Side-chain edits in a minibinder against LSm5

The target is U6 snRNA-associated Sm-like protein LSm5.

Target sequence: MAATPATNPSQLLPLELVDKCIGSRIHIVMKNDKEIVGTLLGFDDFVNMVLEDVTEFEITPEGRRITKLDQILLNGNNITMLIPGGEGPEV

Starting binder sequence: SKEMIEELRDYFRESRTNKEAAIIYLSLYIMLRRMDPGDPDYRDAYDFAVEVFAEVIRREAAQ

Modelled complex:
């Protein structure tokens, strides 16, 4: 083996994995009780994301609020979790 | 959190494509950057991220 593998995951964001995520529908869970589904156009090392064909869901005690957006920029600091996308929560 | 790690494990078990697996890895990457290394869930999340990455590599080799 020519090299020792890195043990720190912050050093392991391989370009090959980055490229596979681009163009995918992703479901994004935000810190503020919002969820977003959209097509990932790109992201940077801080996981700031540009998305298109976006549907935003805000889940409140009174029900869901749904907003459609063409293109958005998300700050990576506000992301809690990413899930392989579908159309988001149906209910 | 342990709840989120378990949810990602369920998604990974159901994943069919490397695109799905890559999204799960990115989610774990975000989670790990924010966790205290002393958090009891840190090691579990780290080991899972390694597992996901290894599976992506294995799936590509099996084309």
């Amino acid at each position: 083996m020519a090299a020792t593998p890195a043990t720190n995951p912050s050093q392991l964001l391989p370009l090959e994995l980055v490229d596979k995520c681009i163009g995918s529908r992703i479901h994004i869970v935000m810190k503020n009780d919002k969820e977003i589904v959209g097509t990932l156009l790109g992201f940077d090392d801080f996981v700031n994301m540009v998305l298109e064909d976006v549907t935003e869901f805000e889940i409140t005690p009174e029900g869901r609020r749904i907003t459609k957006l063409d293109q958005i920029l998300l700050n990576g600091n506000n992301i809690t979790m990413l899930i392989p996308g579908g159309e988001g929560p149906e209910v | 959190s342990k709840e989120m790690i378990e949810e990602l494990r369920d998604y990974f078990r159901e994943s069919r494509t490397n695109k799905e697996a890559a999204i799960i890895y990115l989610s774990l990457y975000i989670m790990l950057r924010r966790m205290d290394p002393g958090d009891p869930d840190y090691r579990d999340a780290y080991d899972f991220a390694v597992e996901v990455f290894a599976e992506v590599i294995r799936r590509e080799a099996a084309q």

None of these binders has been made or assayed, and all structures and binding effects are predictions.

The first candidate has glutamine in place of Asn18, tryptophan in place of Ile24 and threonine in place of Tyr29, all in the binder's second helix. On the target, the original residues touch Lys20, Pro84 and a patch including Leu13 and Val47, respectively. The model suggests that these edits leave affinity far lower than before. No reliable bound structure emerges, so crowding by tryptophan and lost aromatic packing are only possible causes. The starting design remains the parent sequence, on which further edits are made.

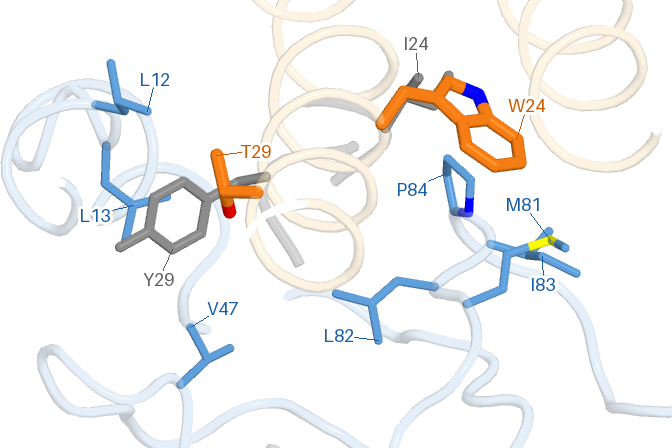
Threonine in place of Tyr29 and tryptophan in place of Ile24, with old side chains gray, new ones orange and target residues, including Leu13, Val47 and Pro84, blue. Here and below, any dashes link polar atoms that lie close in one sampled model; the description keeps to bonds found in a majority of the models.

The next candidate has tyrosine in place of both Ala22 and Phe53. The alanine grazes target Leu17, Lys20 and Cys21, while the phenylalanine, in the third helix, rests on target Pro14 and Leu17. The edits may render the binder about as potent at binding as the parent sequence, which is retained. Tyr22 lies against target Leu17 and Lys20, and Tyr53 keeps the old ring's partners. Packing lost at binder Arg33 and Val56 may offset any gain.

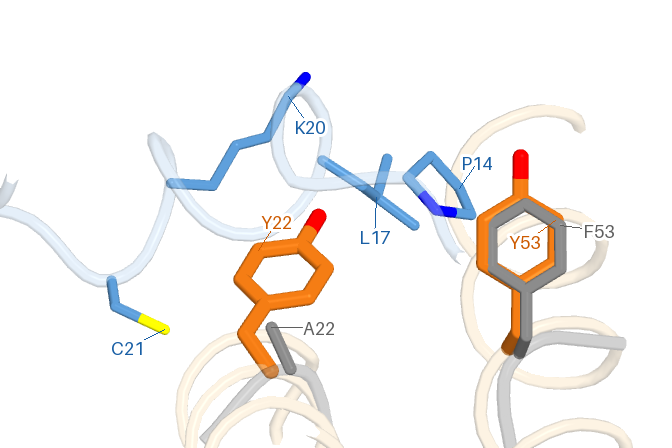
Tyrosine in place of Ala22 and Phe53, beside target Pro14, Leu17, Lys20 and Cys21.

Aspartate in place of Glu7 comes with glycine in place of Ala22 and histidine in place of Tyr25. Glu7, in the first helix, skims target Met81 and Ile83, and Ala22 sits near target Cys21. Tyr25 touches target Leu17 and hydrogen-bonds to the backbone of target Leu12. Carrying these edits, the candidate is probably a weaker binder than the parent sequence. Its placement is uncertain, but glycine may loosen the helix, and histidine lacks tyrosine's reach.

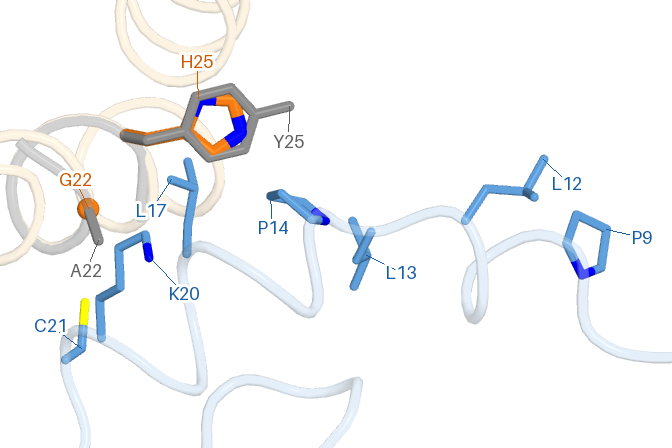
Histidine in place of Tyr25 and glycine in place of Ala22, near target Leu12, Leu17 and Cys21.

Another candidate has isoleucine in place of Tyr25, glutamate in place of Leu32 and lysine in place of Arg34. The tyrosine bonds to target Leu12, the leucine covers target Pro9, and the arginine bonds to the target backbone at Gly76, Asn77 and Ile79. The model suggests that affinity falls far below that of the parent sequence. With no dependable structure, the loss of the tyrosine and a new charge beside a nonpolar proline are both plausible causes.

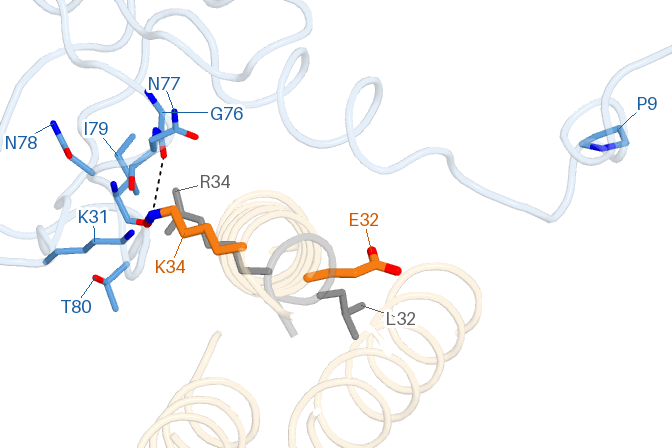
Lysine in place of Arg34 and glutamate in place of Leu32, with target Pro9, Gly76, Asn77 and Ile79.

Alanine in place of Lys19 is paired with glutamine in place of Arg43. The lysine brushes target Lys20, Ile22 and Ser24, while the arginine, in the third helix, has no lasting target contact. The pair may render the binder more potent at binding, and both edits enter the parent sequence. Neither new residue makes much contact, although binder Ile30 now reaches target Ile79. Removing positive charge near target Lys20 could ease repulsion, but neither edit is tested alone.

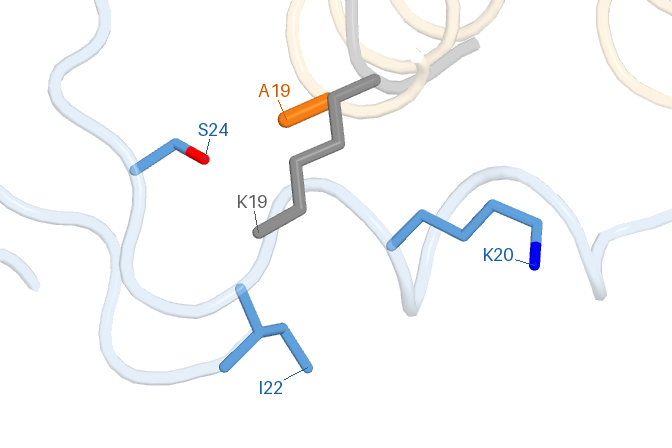
Alanine in place of Lys19, beside target Lys20, Ile22 and Ser24.

The following candidate has phenylalanine in place of Tyr11, alanine in place of Ser27 and lysine in place of Glu60. The tyrosine lies on target Ile83 and Pro84, the serine hydrogen-bonds to the backbone of target Leu82, and the glutamate forms a salt bridge with target Lys20. With these edits, it is probably a much weaker binder than the parent sequence. No clear binding geometry is found, though alanine lacks serine's bonding hydroxyl and lysine would turn an attraction into a repulsion.

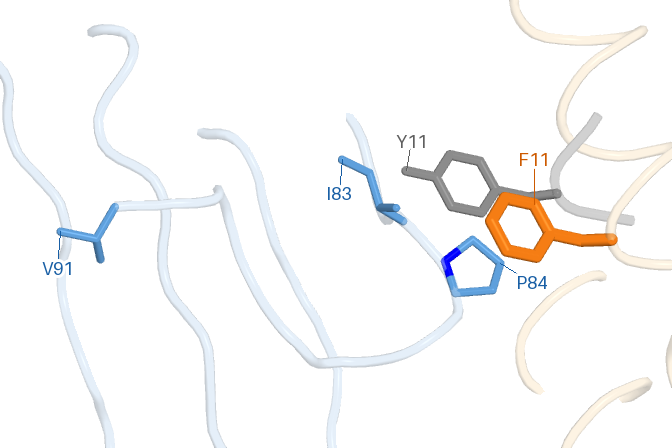
Phenylalanine in place of Tyr11, with target Ile83, Pro84 and Val91.

Next come glycine in place of Ala22, methionine in place of Ile30 and glutamine in place of Arg34. The alanine touches target Lys20 and Cys21, the isoleucine sits among target Val47, Ile79 and Leu82, and the arginine bonds to the target backbone around Asn77. The model suggests that these edits lower affinity. Methionine keeps the hydrophobic partners and adds target Gly76, but glycine and glutamine make only faint contact. The longer methionine may hinder hydrogen bonding nearby, or glycine may destabilize the helix.

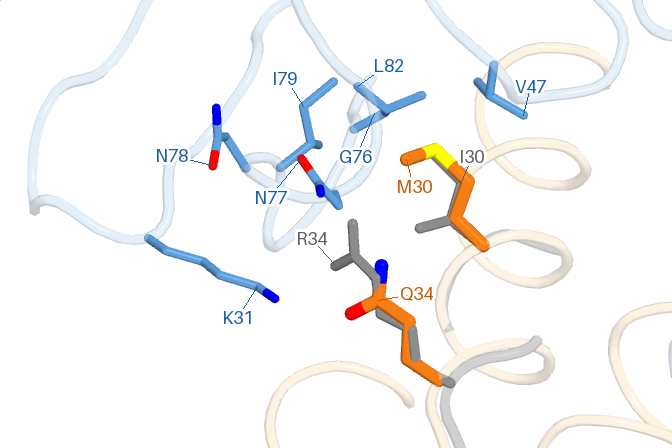
Glutamine in place of Arg34 and methionine in place of Ile30, near target Val47, Gly76, Ile79 and Leu82.

Valine in place of Leu26 is combined with leucine in place of both Ser27 and Arg34. Leu26 nestles against target Val18, Val47 and Leu82, while the other two hydrogen-bond to the target backbone. These edits may render the binder far less potent at binding than the parent sequence. The complex cannot be modelled with confidence, but leucine side chains cannot supply those bonds, and valine may fall short of the hydrophobic surface.

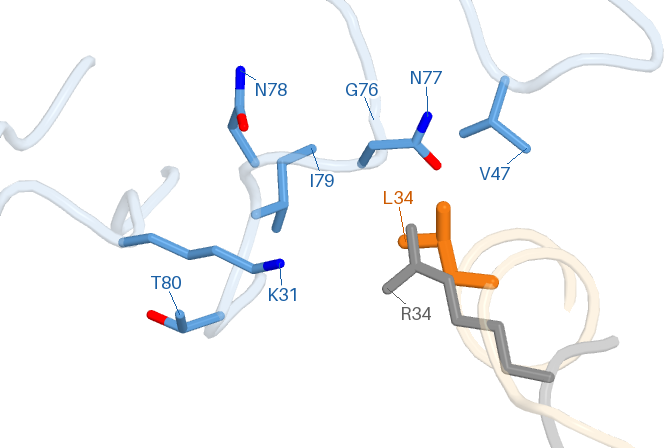
Leucine in place of Arg34, with target Lys31, Gly76, Asn77 and Ile79.

A further candidate has serine in place of Tyr11, glutamine in place of Tyr29 and methionine in place of Phe53. On the target, the first ring covers Ile83 and Pro84, the second Leu13, Leu15 and Val47, and the third Pro14 and Leu17. So edited, the binder probably binds much like the parent sequence, which stays. Serine makes only slight contact, the other two make none that lasts, and binder Tyr25 loses its bond to target Pro14. The contacts do not explain why this costs so little.

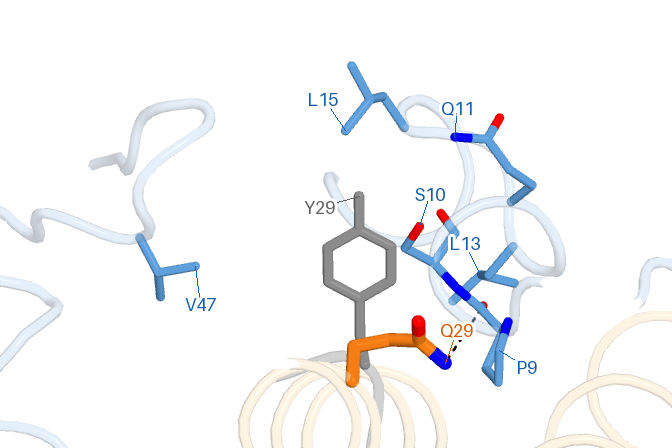
Glutamine in place of Tyr29, beside target Leu13, Leu15 and Val47.

Lysine in place of Glu7 and aspartate in place of Glu20 alter residues that lean on target Met81 and Pro84, respectively. The model suggests that affinity stays about where it was, and the edits are not kept. Both contacts persist, probably because neither depends on a charge pair.

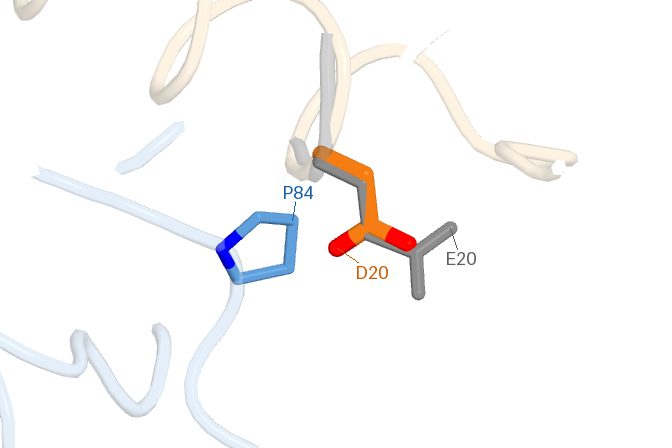
Aspartate in place of Glu20, next to target Pro84.

The next candidate has asparagine in place of Ala19, glutamine in place of Arg34 and alanine in place of Phe53. Ala19 lies lightly against target Lys20, and Phe53 covers target Pro14 and Leu17. Arg34 bonds to the target backbone but sits close to the like charge of target Lys31. The edits may leave the binder about equally potent at binding, and the parent sequence stands. Gln34 bonds to target Ile79, and Ala53 only grazes target Leu17. Reduced repulsion may balance the lost contacts.

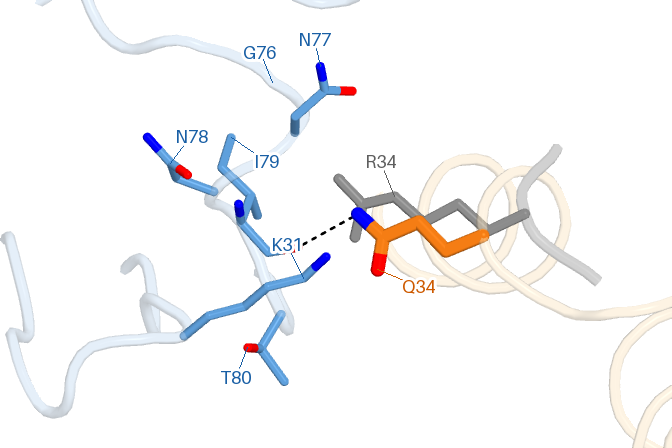
Glutamine in place of Arg34, with target Lys31, Gly76, Asn77 and Ile79.

Glutamine in place of Arg34 and alanine in place of Phe53 are then joined by valine in place of Ile30, which touches target Val47, Ile79 and Leu82. Carrying these edits, the candidate is probably a stronger binder, and it becomes the parent sequence. Valine keeps the same partners, and glutamine bonds to the backbone of target Gly76 and Ile79. A smaller neighbour one helical turn away may let glutamine settle closer, although this candidate also differs from the preceding one at binder position 19.

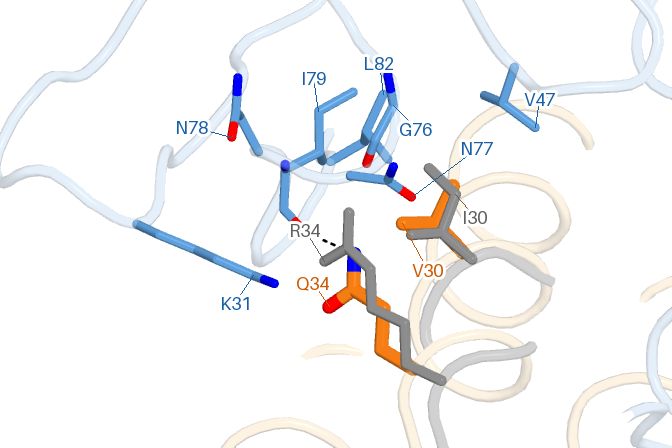
Glutamine in place of Arg34 and valine in place of Ile30, near target Val47, Gly76, Ile79 and Leu82.

Alanine in place of Tyr25 accompanies valine in place of Tyr29. Tyr25 bonds to the backbone of target Pro14 and lies against target Leu17 and Val18, while Tyr29 covers target Leu13, Leu15 and Val47. The model suggests that the pair leaves affinity lower than before. Alanine scarcely reaches the target, and valine meets target Pro9, Leu12 and Leu13. Since an earlier candidate tolerates losing Tyr29, the loss of Tyr25 is the likelier cause.

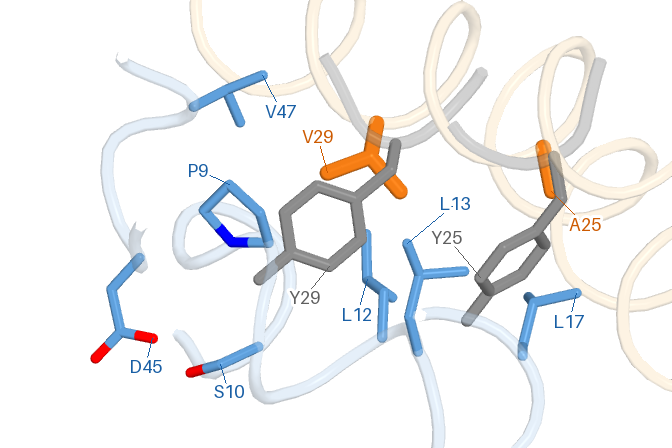
Valine in place of Tyr29 and alanine in place of Tyr25, with target Pro9, Leu13, Leu17 and Val47.

Another candidate has methionine in place of Ser27, leucine in place of Gln34 and phenylalanine in place of Ala53. The serine and glutamine bond to the target backbone, and the alanine skims target Leu17. These edits may render the binder much less potent at binding than the parent sequence. Methionine spreads over target Thr80, Met81 and Leu82, leucine touches target Asn77, and phenylalanine regains target Pro14 and Leu17. This added surface apparently cannot repay the lost hydrogen bonds and reduced packing at binder Ile23, Leu26 and Val30.

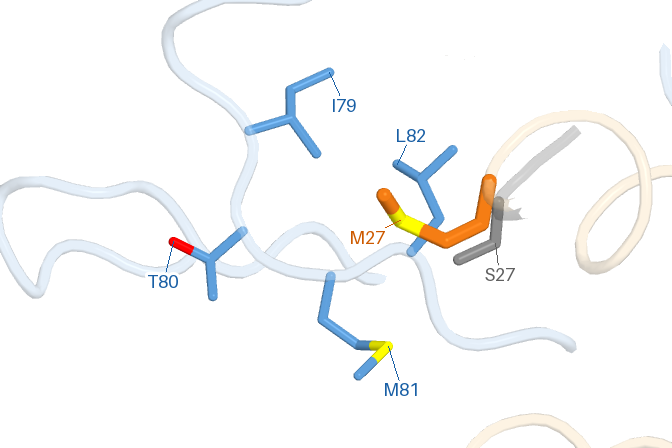
Methionine in place of Ser27, beside target Ile79, Thr80, Met81 and Leu82.

Alanine in place of Asn18 and lysine in place of Ile57 change residues that lightly touch target Lys20 and Leu17, respectively. With this pair, the candidate is probably a stronger binder, and both edits join the parent sequence. Alanine has no stable target contact, lysine rests on target Leu17, and binder Tyr25 gains target Leu13. Lysine's long hydrocarbon stem may supply packing while its charge stays in water, and alanine may steady the helix, but their effects are not separated.

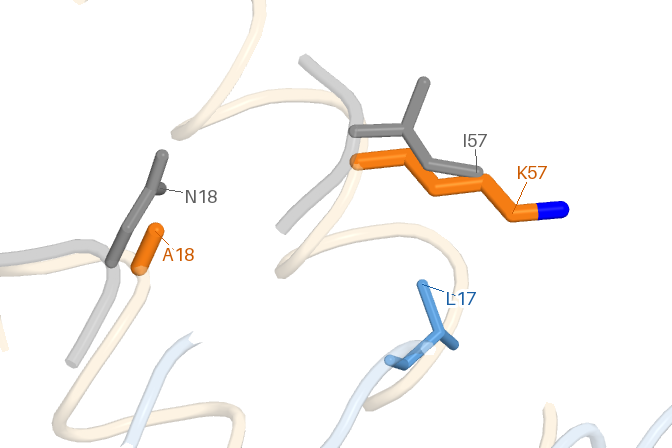
Lysine in place of Ile57 and alanine in place of Asn18, with target Leu17.

Next come phenylalanine in place of Glu20, asparagine in place of Tyr25 and phenylalanine in place of Tyr46. Glu20 touches target Pro84, Tyr25 spans target Leu13, Pro14, Leu17 and Val18, and Tyr46, in the third helix, meets target Leu12 and Leu13. The model suggests that these edits leave affinity far lower. Phe20 keeps target Pro84, Asn25 bonds to the backbone of target Leu12, and Phe46 meets target Ala6, Thr7 and Leu12. A hydrogen bond alone seems a poor substitute for the ring of Tyr25, though the other edits may contribute.

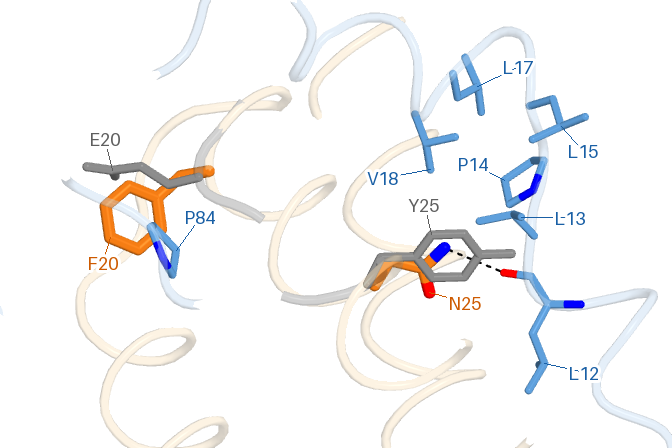
Asparagine in place of Tyr25 and phenylalanine in place of Glu20, near target Leu12, Pro14, Leu17 and Pro84.

Arginine in place of Tyr46 is paired with glycine in place of Lys57. The tyrosine lies on target Leu12 and Leu13, and the lysine on target Leu17. The edits may leave the binder about as potent at binding as the parent sequence, which is kept. Arginine makes only glancing contact and glycine none that persists, suggesting that this packing is dispensable.

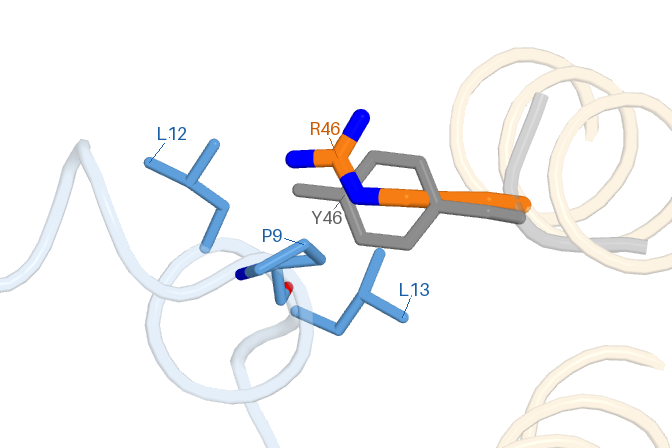
Arginine in place of Tyr46, beside target Pro9, Leu12 and Leu13.

The best design overall differs from the start by carrying Ala18, Ala19, Val30, Gln34, Gln43, Ala53 and Lys57. It is predicted to bind far better than the start, through a confidently modelled interface.

Final binder sequence: SKEMIEELRDYFRESRTAAEAAIIYLSLYVMLRQMDPGDPDYQDAYDFAVEVAAEVKRREAAQ

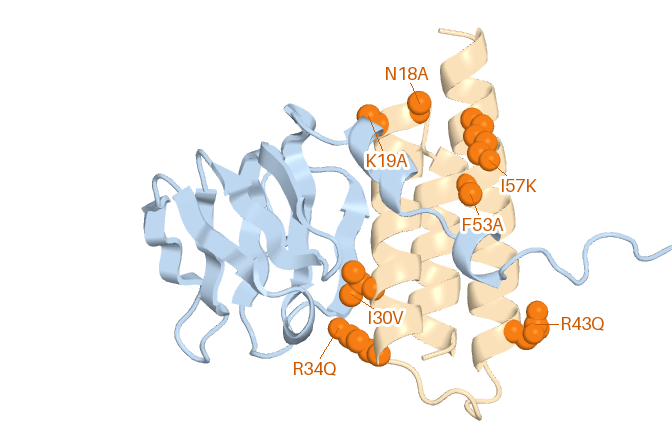
The whole final complex, with the target pale blue, the binder pale orange and side chains that differ from the start as orange spheres.

The predictions favor an interface carried by the binder's second helix. Its Ile23, Leu26 and Val30 cover a hydrophobic target surface that includes Val18, Val47, Ile79 and Leu82, with compact valine the apparent preference at binder position 30. Beside them, binder Ser27 and Gln34 offer neutral hydrogen-bonding groups to the target backbone, while Tyr25 combines such a bond with broad aromatic packing. At the rim, the favored designs keep binder Glu60 paired with target Lys20 and have alanine at binder positions 18 and 19.

Binder positions 7, 11, 20, 29, 46, 53 and 57 each tolerate at least one replacement. The predictions weigh against replacing Tyr25 or Ser27, and against glycine at binder position 22 or leucine at 34, although each of these lessons is inferred from edits made in combination.